# A nanobody against a DUF2218 domain-containing protein

The target is a DUF2218 domain-containing protein from Micromonosporaceae: MPTTTATVRTDRPERYIKQLVSHMGRKIPAELATDGTGTLRFPTGGRVTLTPTDGALILLADATDAAGLAAAEDVVARHLIRFAAHEQLTVTWRPVGVDADAEDPR

The starting nanobody, numbered sequentially along its chain, is: QVQLQESGGGLVEAGGSLRLSCLGSGLTAYIVLMGWFRQAPGKEREFVASILVPSGRTNYADSVKGRFTISRDNAKNTVYLQMSSLKPEDTAVYYCAGRLSEGRSVWGQGTQVTVSS

Structure prediction before any mutation:
Amino acid sequence: MPTTTATVRTDRPERYIKQLVSHMGRKIPAELATDGTGTLRFPTGGRVTLTPTDGALILLADATDAAGLAAAEDVVARHLIRFAAHEQLTVTWRPVGVDADAEDPR
Amino acid sequence: QVQLQESGGGLVEAGGSLRLSCLGSGLTAYIVLMGWFRQAPGKEREFVASILVPSGRTNYADSVKGRFTISRDNAKNTVYLQMSSLKPEDTAVYYCAGRLSEGRSVWGQGTQVTVSS
């Protein structure tokens, strides 16, 4: 199952999570948890989780296939960039591996 | 900074069970994936199980499917590995690992699991 993540630097991660969940919740399943974490479920098979941190918004996207992943990534990134036009946010997705990989400290 | 600490290893008879715990501390909101790896003497470290932190989706190595279960306590930044039907071949040092959203990995110190026949 393809999975990507992005770290979006912002002083307002909670604001953008609430705004995105509220906006998307009119069309797709969207949830905001009490800890401020947002979850979006796309009909194309994608899911995006939004987690606030001190100074950043952490995005995790997964989907059943690459096309669904790319669709979810594009929708979330475009909306965040539009909501934060005055900040000029950057969203750069990177893959998340699940097996033993080259970063083994052995 | 993120730190991981394993606990729960030990000696157990074949067919027995153990539960390993991995406690995350520090900037744990950056962790997007947590998992368990193991390394037996003279062998390469191998993947055991993983869990995507926000979503809870799991993956398992074929050698442990049906015997091991990874789970997470959402409130405690703690990941568990429930090991059942243990075999001598499961003897290894078990490492907890976390993947950060920036791409870095963090590792625990390891905990020894020994399965006697």

All structures and changes in binding described here come from computation rather than experiment.

## CDR2 and CDR1 at the target's strands

The variant carrying S50->N and R57->K, both in CDR2, is predicted to bind less tightly than the parent sequence. In the parent, binder S50 only grazes target V98, while binder R57 lies against target M1 and forms a salt bridge with D62, close to the like-charged R47. The variant cannot be placed reliably on the target. Lysine keeps the charge without arginine's broad hydrogen-bonding group, but either replacement could be responsible, and neither is kept.

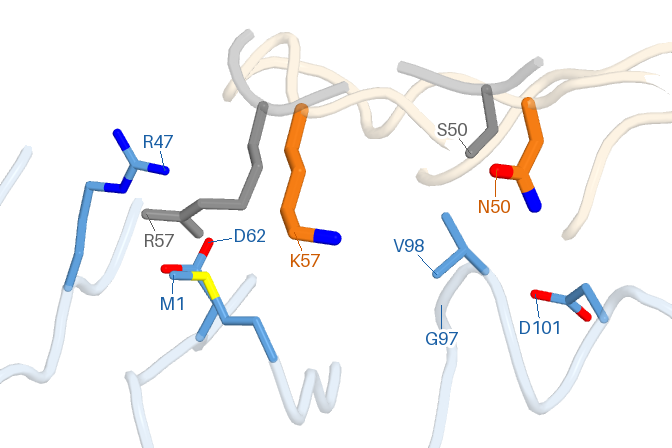
Replacements R57->K and S50->N near target M1, R47, D62 and V98, with old side chains gray, new ones orange and target residues blue. Here and below, any dashes link polar atoms that lie close in one sampled model; a bond that most other predictions lack is treated as absent in the text.

As a result of Y30->E in CDR1, predicted affinity decreases. The binder's tyrosine rests on target T53 and I58, whereas the glutamate variant has no dependable modelled pose. A charged carboxylate is probably a poor partner for this largely nonpolar patch, so tyrosine stays.

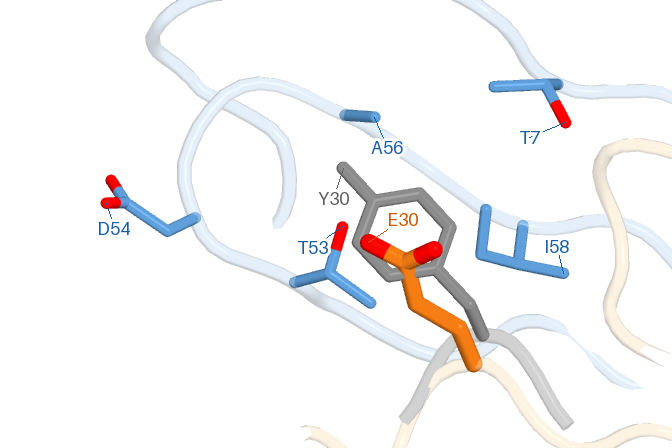
Replacement Y30->E beside target T53, D54 and I58.

Modelling places S55->L, in CDR2, far above the parent sequence. Serine touches only target R47, but leucine reaches R47, T49, L60, A61 and D62. It appears to fill a hydrophobic niche formed by L60 and the carbon-rich parts of the surrounding residues. Although binder F47 loses contact with target V98, this variant becomes the parent.

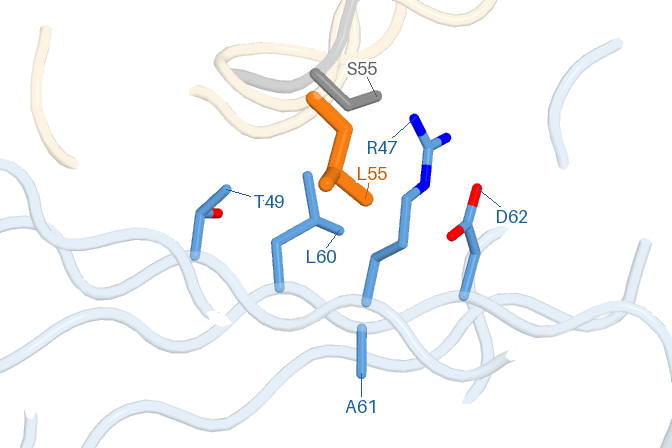
Replacement S55->L among target R47, T49, L60, A61 and D62.

## CDR1 and CDR2 across the strands and the V96 loop

The variant with T28->I and L33->K, both in CDR1, is expected to bind more tightly than the parent sequence. Binder position 28 makes no lasting contact with either side chain. At binder position 33, leucine touches target V96 and V98; lysine keeps V96 and adds a hydrogen bond to the G97 backbone and a salt bridge with D99.

Elsewhere, binder L52 loses target L60, and binder S101 loses target I58. Lysine's nonpolar stem and charged tip plausibly suit this hydrophobic and acidic loop, though its effect is not isolated. Both replacements enter the parent.

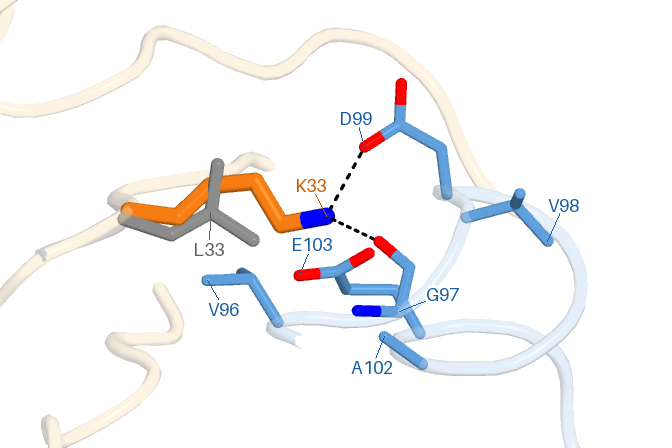
Replacement L33->K beside target V96, G97, V98 and D99.

With P54->T in CDR2, computed affinity increases. Threonine preserves proline's contact with target T49 and adds a hydrogen bond to it, while binder L55 gains a backbone hydrogen bond to target R47. Removing the proline ring may let the loop settle more closely on the strand. The parent now includes T54.

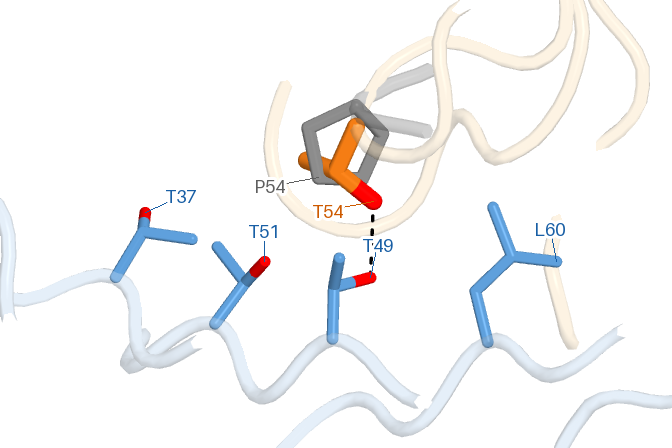
Replacement P54->T near target T37, T49 and L60.

The calculations put the pair T54->I in CDR2 and E102->H in CDR3 below the parent sequence. Isoleucine touches target T37 and T49 but cannot supply threonine's hydrogen bond. Binder L55 also loses target A61, and binder R57 loses a hydrogen bond that it makes in the parent to the target M1 backbone. Histidine retains the backbone hydrogen bond to target R94. The disturbance thus seems to lie in CDR2, although the two effects are not separated, and the pair is dropped.

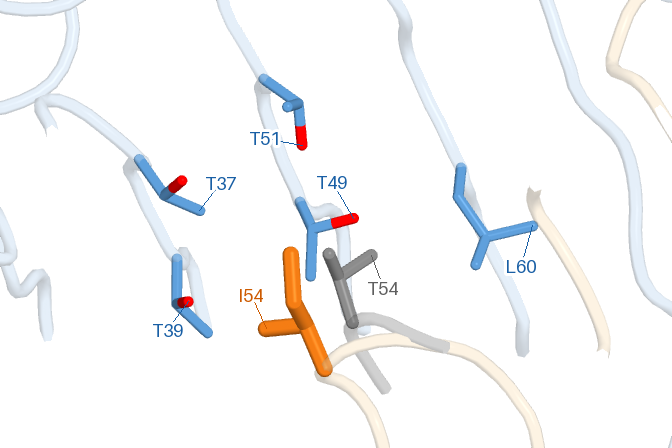
Replacement T54->I near target T37 and T49.

A variant combining V32->P in CDR1 with R57->L in CDR2 is predicted to bind far less tightly than the parent sequence. Binder V32 ordinarily touches target L60 and V96, and binder R57 hydrogen-bonds to target M1 and T3 while pairing with D62. No trustworthy pose emerges for the variant. Proline may distort CDR1, and leucine cannot make arginine's polar interactions; either could explain the result. The parent is unchanged.

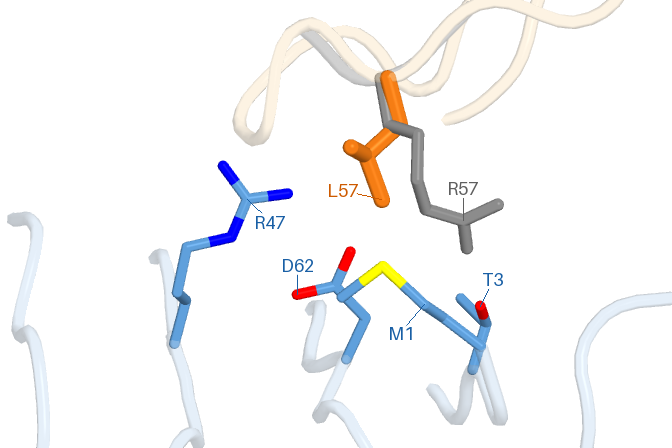
Replacement R57->L near target M1, T3, R47 and D62, with the variant laid onto the parent's pose.

After Y30->M in CDR1, predicted affinity holds about steady. Methionine keeps the contact with target I58 but gives up T53 and the hydrogen bond that tyrosine now makes to R9. Binder S101 picks up target T5 and I58, perhaps in compensation. Set beside the glutamate result, this suggests that nonpolar bulk matters more here than the ring itself. The parent keeps Y30.

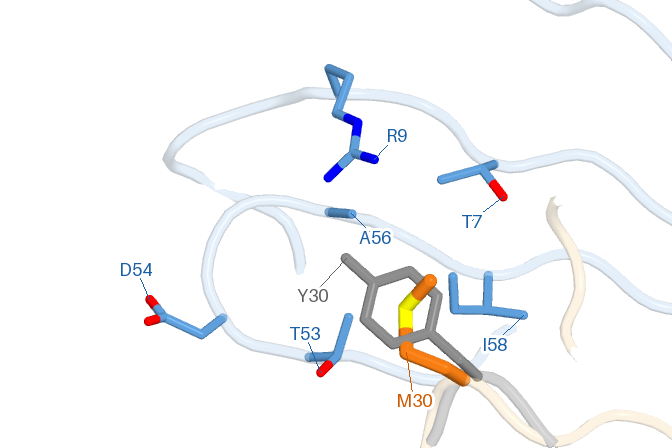
Replacement Y30->M near target R9, T53 and I58.

Modelling ranks the CDR2 reversion L55->S far below the parent sequence. The binder's leucine spans the target surface from R47 and T49 to L60, A61 and D62, and with serine the pose becomes uncertain. Serine is presumably too small and polar to fill that space, so leucine remains.

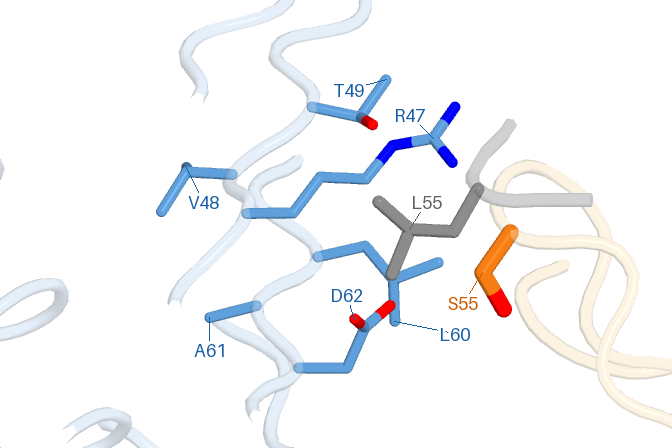
Replacement L55->S among target R47, T49, L60, A61 and D62.

## CDR3 and the neighbouring CDR2 surface

The S101->E variant, altered in CDR3, is expected to bind far less tightly than the parent sequence. Glutamate retains serine's hydrogen bond to target T7 and adds contact with I58, so the contacts do not explain the loss. Holding a larger, charged group against I58 may be costly. Serine is kept.

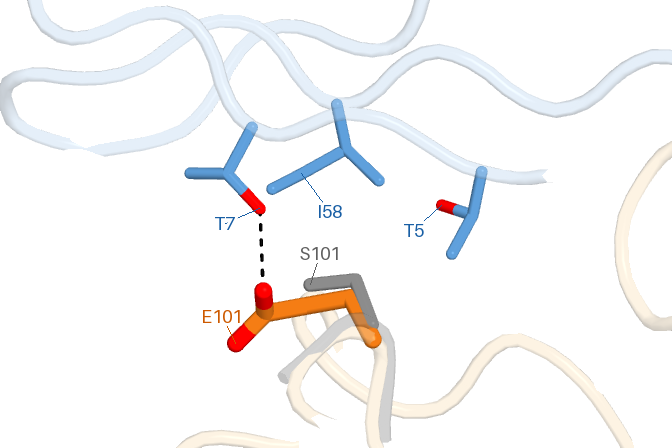
Replacement S101->E near target T5, T7 and I58.

Following S105->T in CDR3, computed affinity is essentially unchanged. The binder's serine brushes target P105, and threonine brushes target E103 instead. An extra methyl group seems to matter little at this fringe of the interface, and it is not adopted.

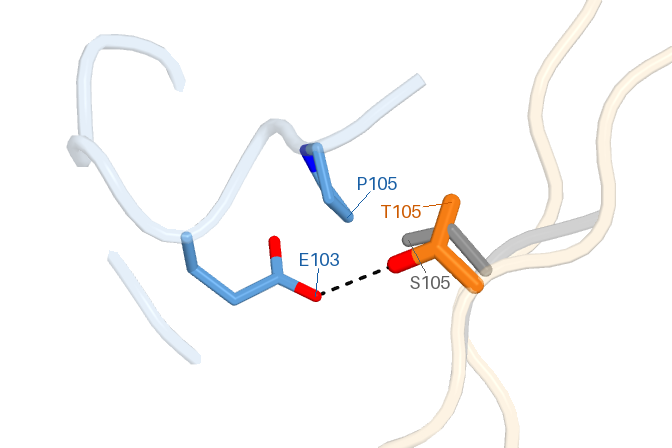
Replacement S105->T near target E103 and P105.

The calculations place L55->P with R57->Y, both in CDR2, far below the parent sequence. Proline touches only target R47 and D62 and loses leucine's backbone hydrogen bond. Tyrosine still lies against target M1 but makes none of arginine's hydrogen bonds or its salt bridge. Binder T54 also loses its hydrogen bond to target T49. The pair appears to loosen the loop's whole grip and is discarded.

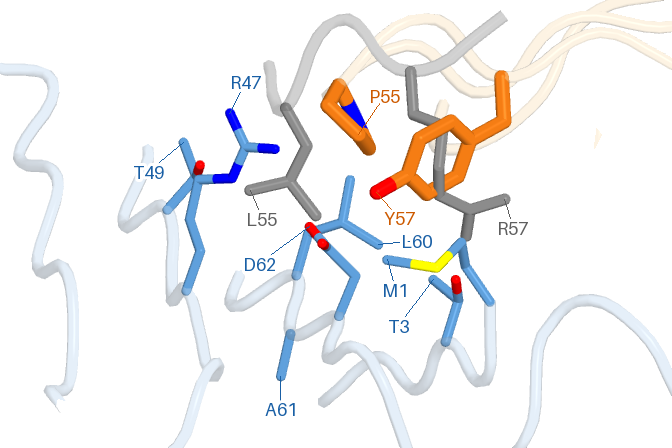
Replacements L55->P and R57->Y near target M1, T3, R47, L60 and D62.

The R99->S variant, changed in CDR3, is predicted to bind about as tightly as the parent sequence. The binder's arginine forms a salt bridge with target D101, whereas serine makes no persistent contact. That ion pair apparently contributes little, as is common when water competes for both charges. The parent retains R99.

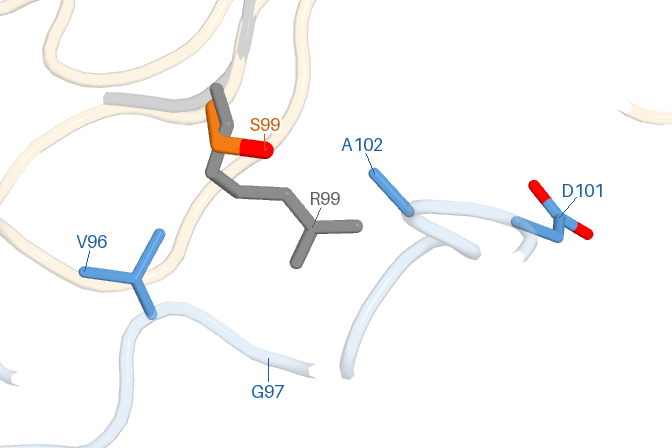
Replacement R99->S near target V96, G97 and D101.

With S50->D in CDR2, expected affinity stays about the same. Neither side chain maintains contact with the target, which probably explains why the added charge is tolerated. Serine stays in the parent.

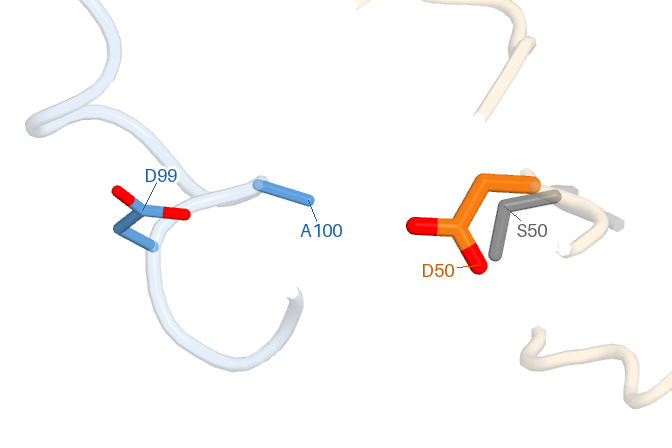
Replacement S50->D near target D99 and A100.

Modelling puts S101->V with E102->G, both in CDR3, below the parent sequence. Valine exchanges the hydrogen bond to target T7 for contact with I58, and binder A29 loses target T53. Glycine preserves the backbone hydrogen bond to target R94 but may make the loop more mobile. The lost hydroxyl and the added flexibility are both possible causes, and neither replacement is retained.

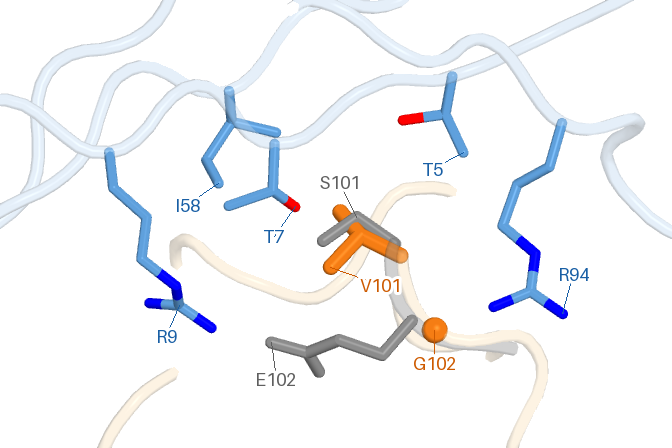
Replacements S101->V and E102->G near target T7, I58 and R94.

## The surface around target R47 and D62

The variant bearing L55->W in CDR2 and R99->Y in CDR3 is predicted to bind far less tightly than the parent sequence. Tryptophan touches target R47, V48, T49 and D62, but loses L60, A61 and the backbone hydrogen bond to R47. Binder R57 also loses its hydrogen bond to target M1.

Tyrosine trades the salt bridge with target D101 for contacts with V96 and G97 and a hydrogen bond to the P95 backbone, while binder S101 gains target T5. A ring too bulky for leucine's niche is a plausible cause, though tyrosine may share the responsibility. The pair is set aside.

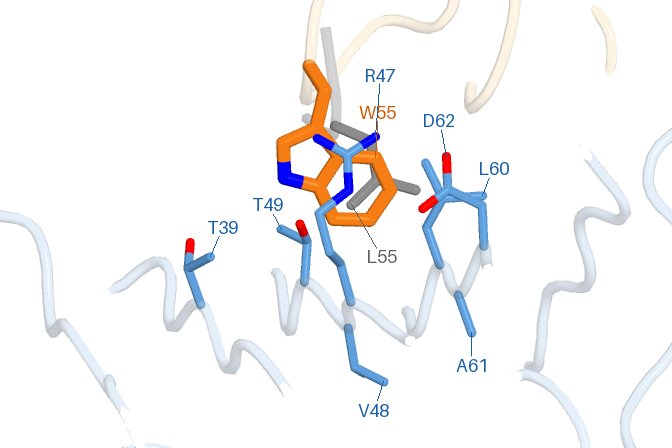
Replacement L55->W among target R47, V48, T49, L60 and D62.

As a result of R57->Y alone in CDR2, computed affinity decreases. Tyrosine keeps contact with target M1 but forfeits the hydrogen bonds to M1 and T3 and the salt bridge with D62. These evidently outweigh any relief from removing a positive charge near target R47, so arginine stays. The steeper predicted drop when L55->P accompanies this replacement suggests that the proline has a cost of its own.

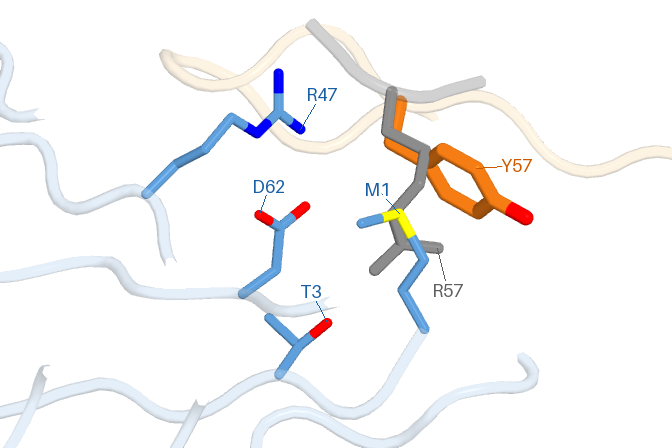
Replacement R57->Y near target M1, T3, R47 and D62.

The calculations rank R57->I, at the same CDR2 position, far below the parent sequence. Isoleucine touches only target R47, abandoning M1, T3 and D62, and binder L55 loses its backbone hydrogen bond to R47. A short, branched side chain seems unable to provide arginine's reach or polarity, and it is not kept.

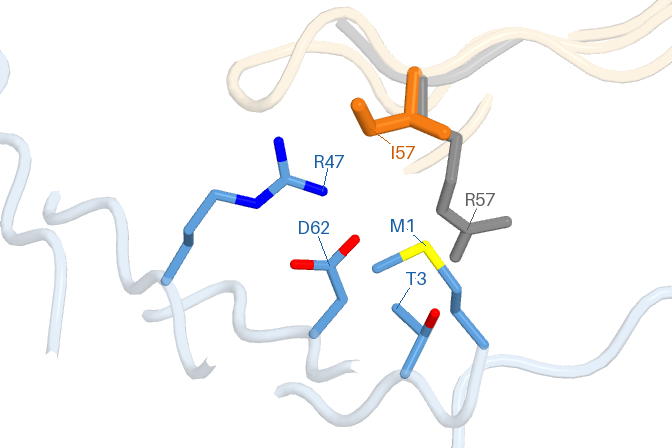
Replacement R57->I near target M1, T3, R47 and D62.

## The assembled interface

The best design carries T28->I, L33->K, P54->T and S55->L. It has a confidently modelled interface and is predicted to bind far more tightly than the starting nanobody.

Its sequence is: QVQLQESGGGLVEAGGSLRLSCLGSGLIAYIVKMGWFRQAPGKEREFVASILVTLGRTNYADSVKGRFTISRDNAKNTVYLQMSSLKPEDTAVYYCAGRLSEGRSVWGQGTQVTVSS

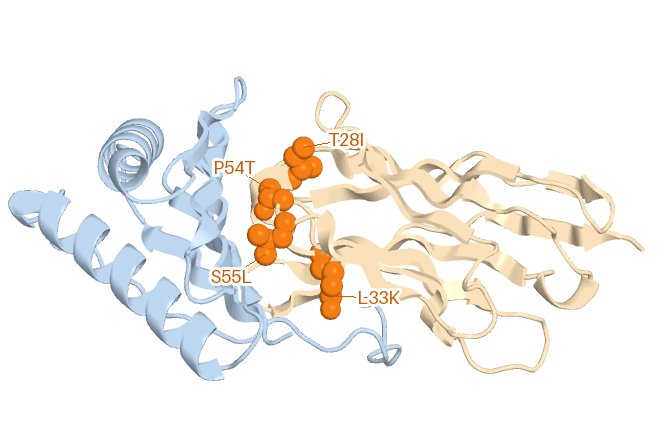
The whole final complex, with the target pale blue, the binder pale orange and side chains that differ from the start shown as orange spheres.

The predictions favor a binder anchored by CDR2 on the target's strands. They prefer leucine at binder position 55 to fill the niche between target R47, T49 and L60, and threonine at 54 to hydrogen-bond with target T49. At binder position 57 they favor arginine, which links target M1, T3 and D62.

Around this core, the models favor a sizeable, largely nonpolar side chain at binder position 30 against target I58, and a small hydroxyl at 101 facing target T7. Binder K33, introduced together with I28, appears to suit target V96 and the G97 backbone, although its salt bridge with D99 does not persist in the final model. Binder positions 50, 99 and 105 each tolerate the single replacement tried there.

The predictions argue against glutamate at binder positions 30 and 101, serine at 55, and tyrosine or isoleucine at 57. Proline and tryptophan at 55 also look unfavorable, though each appears only alongside another replacement.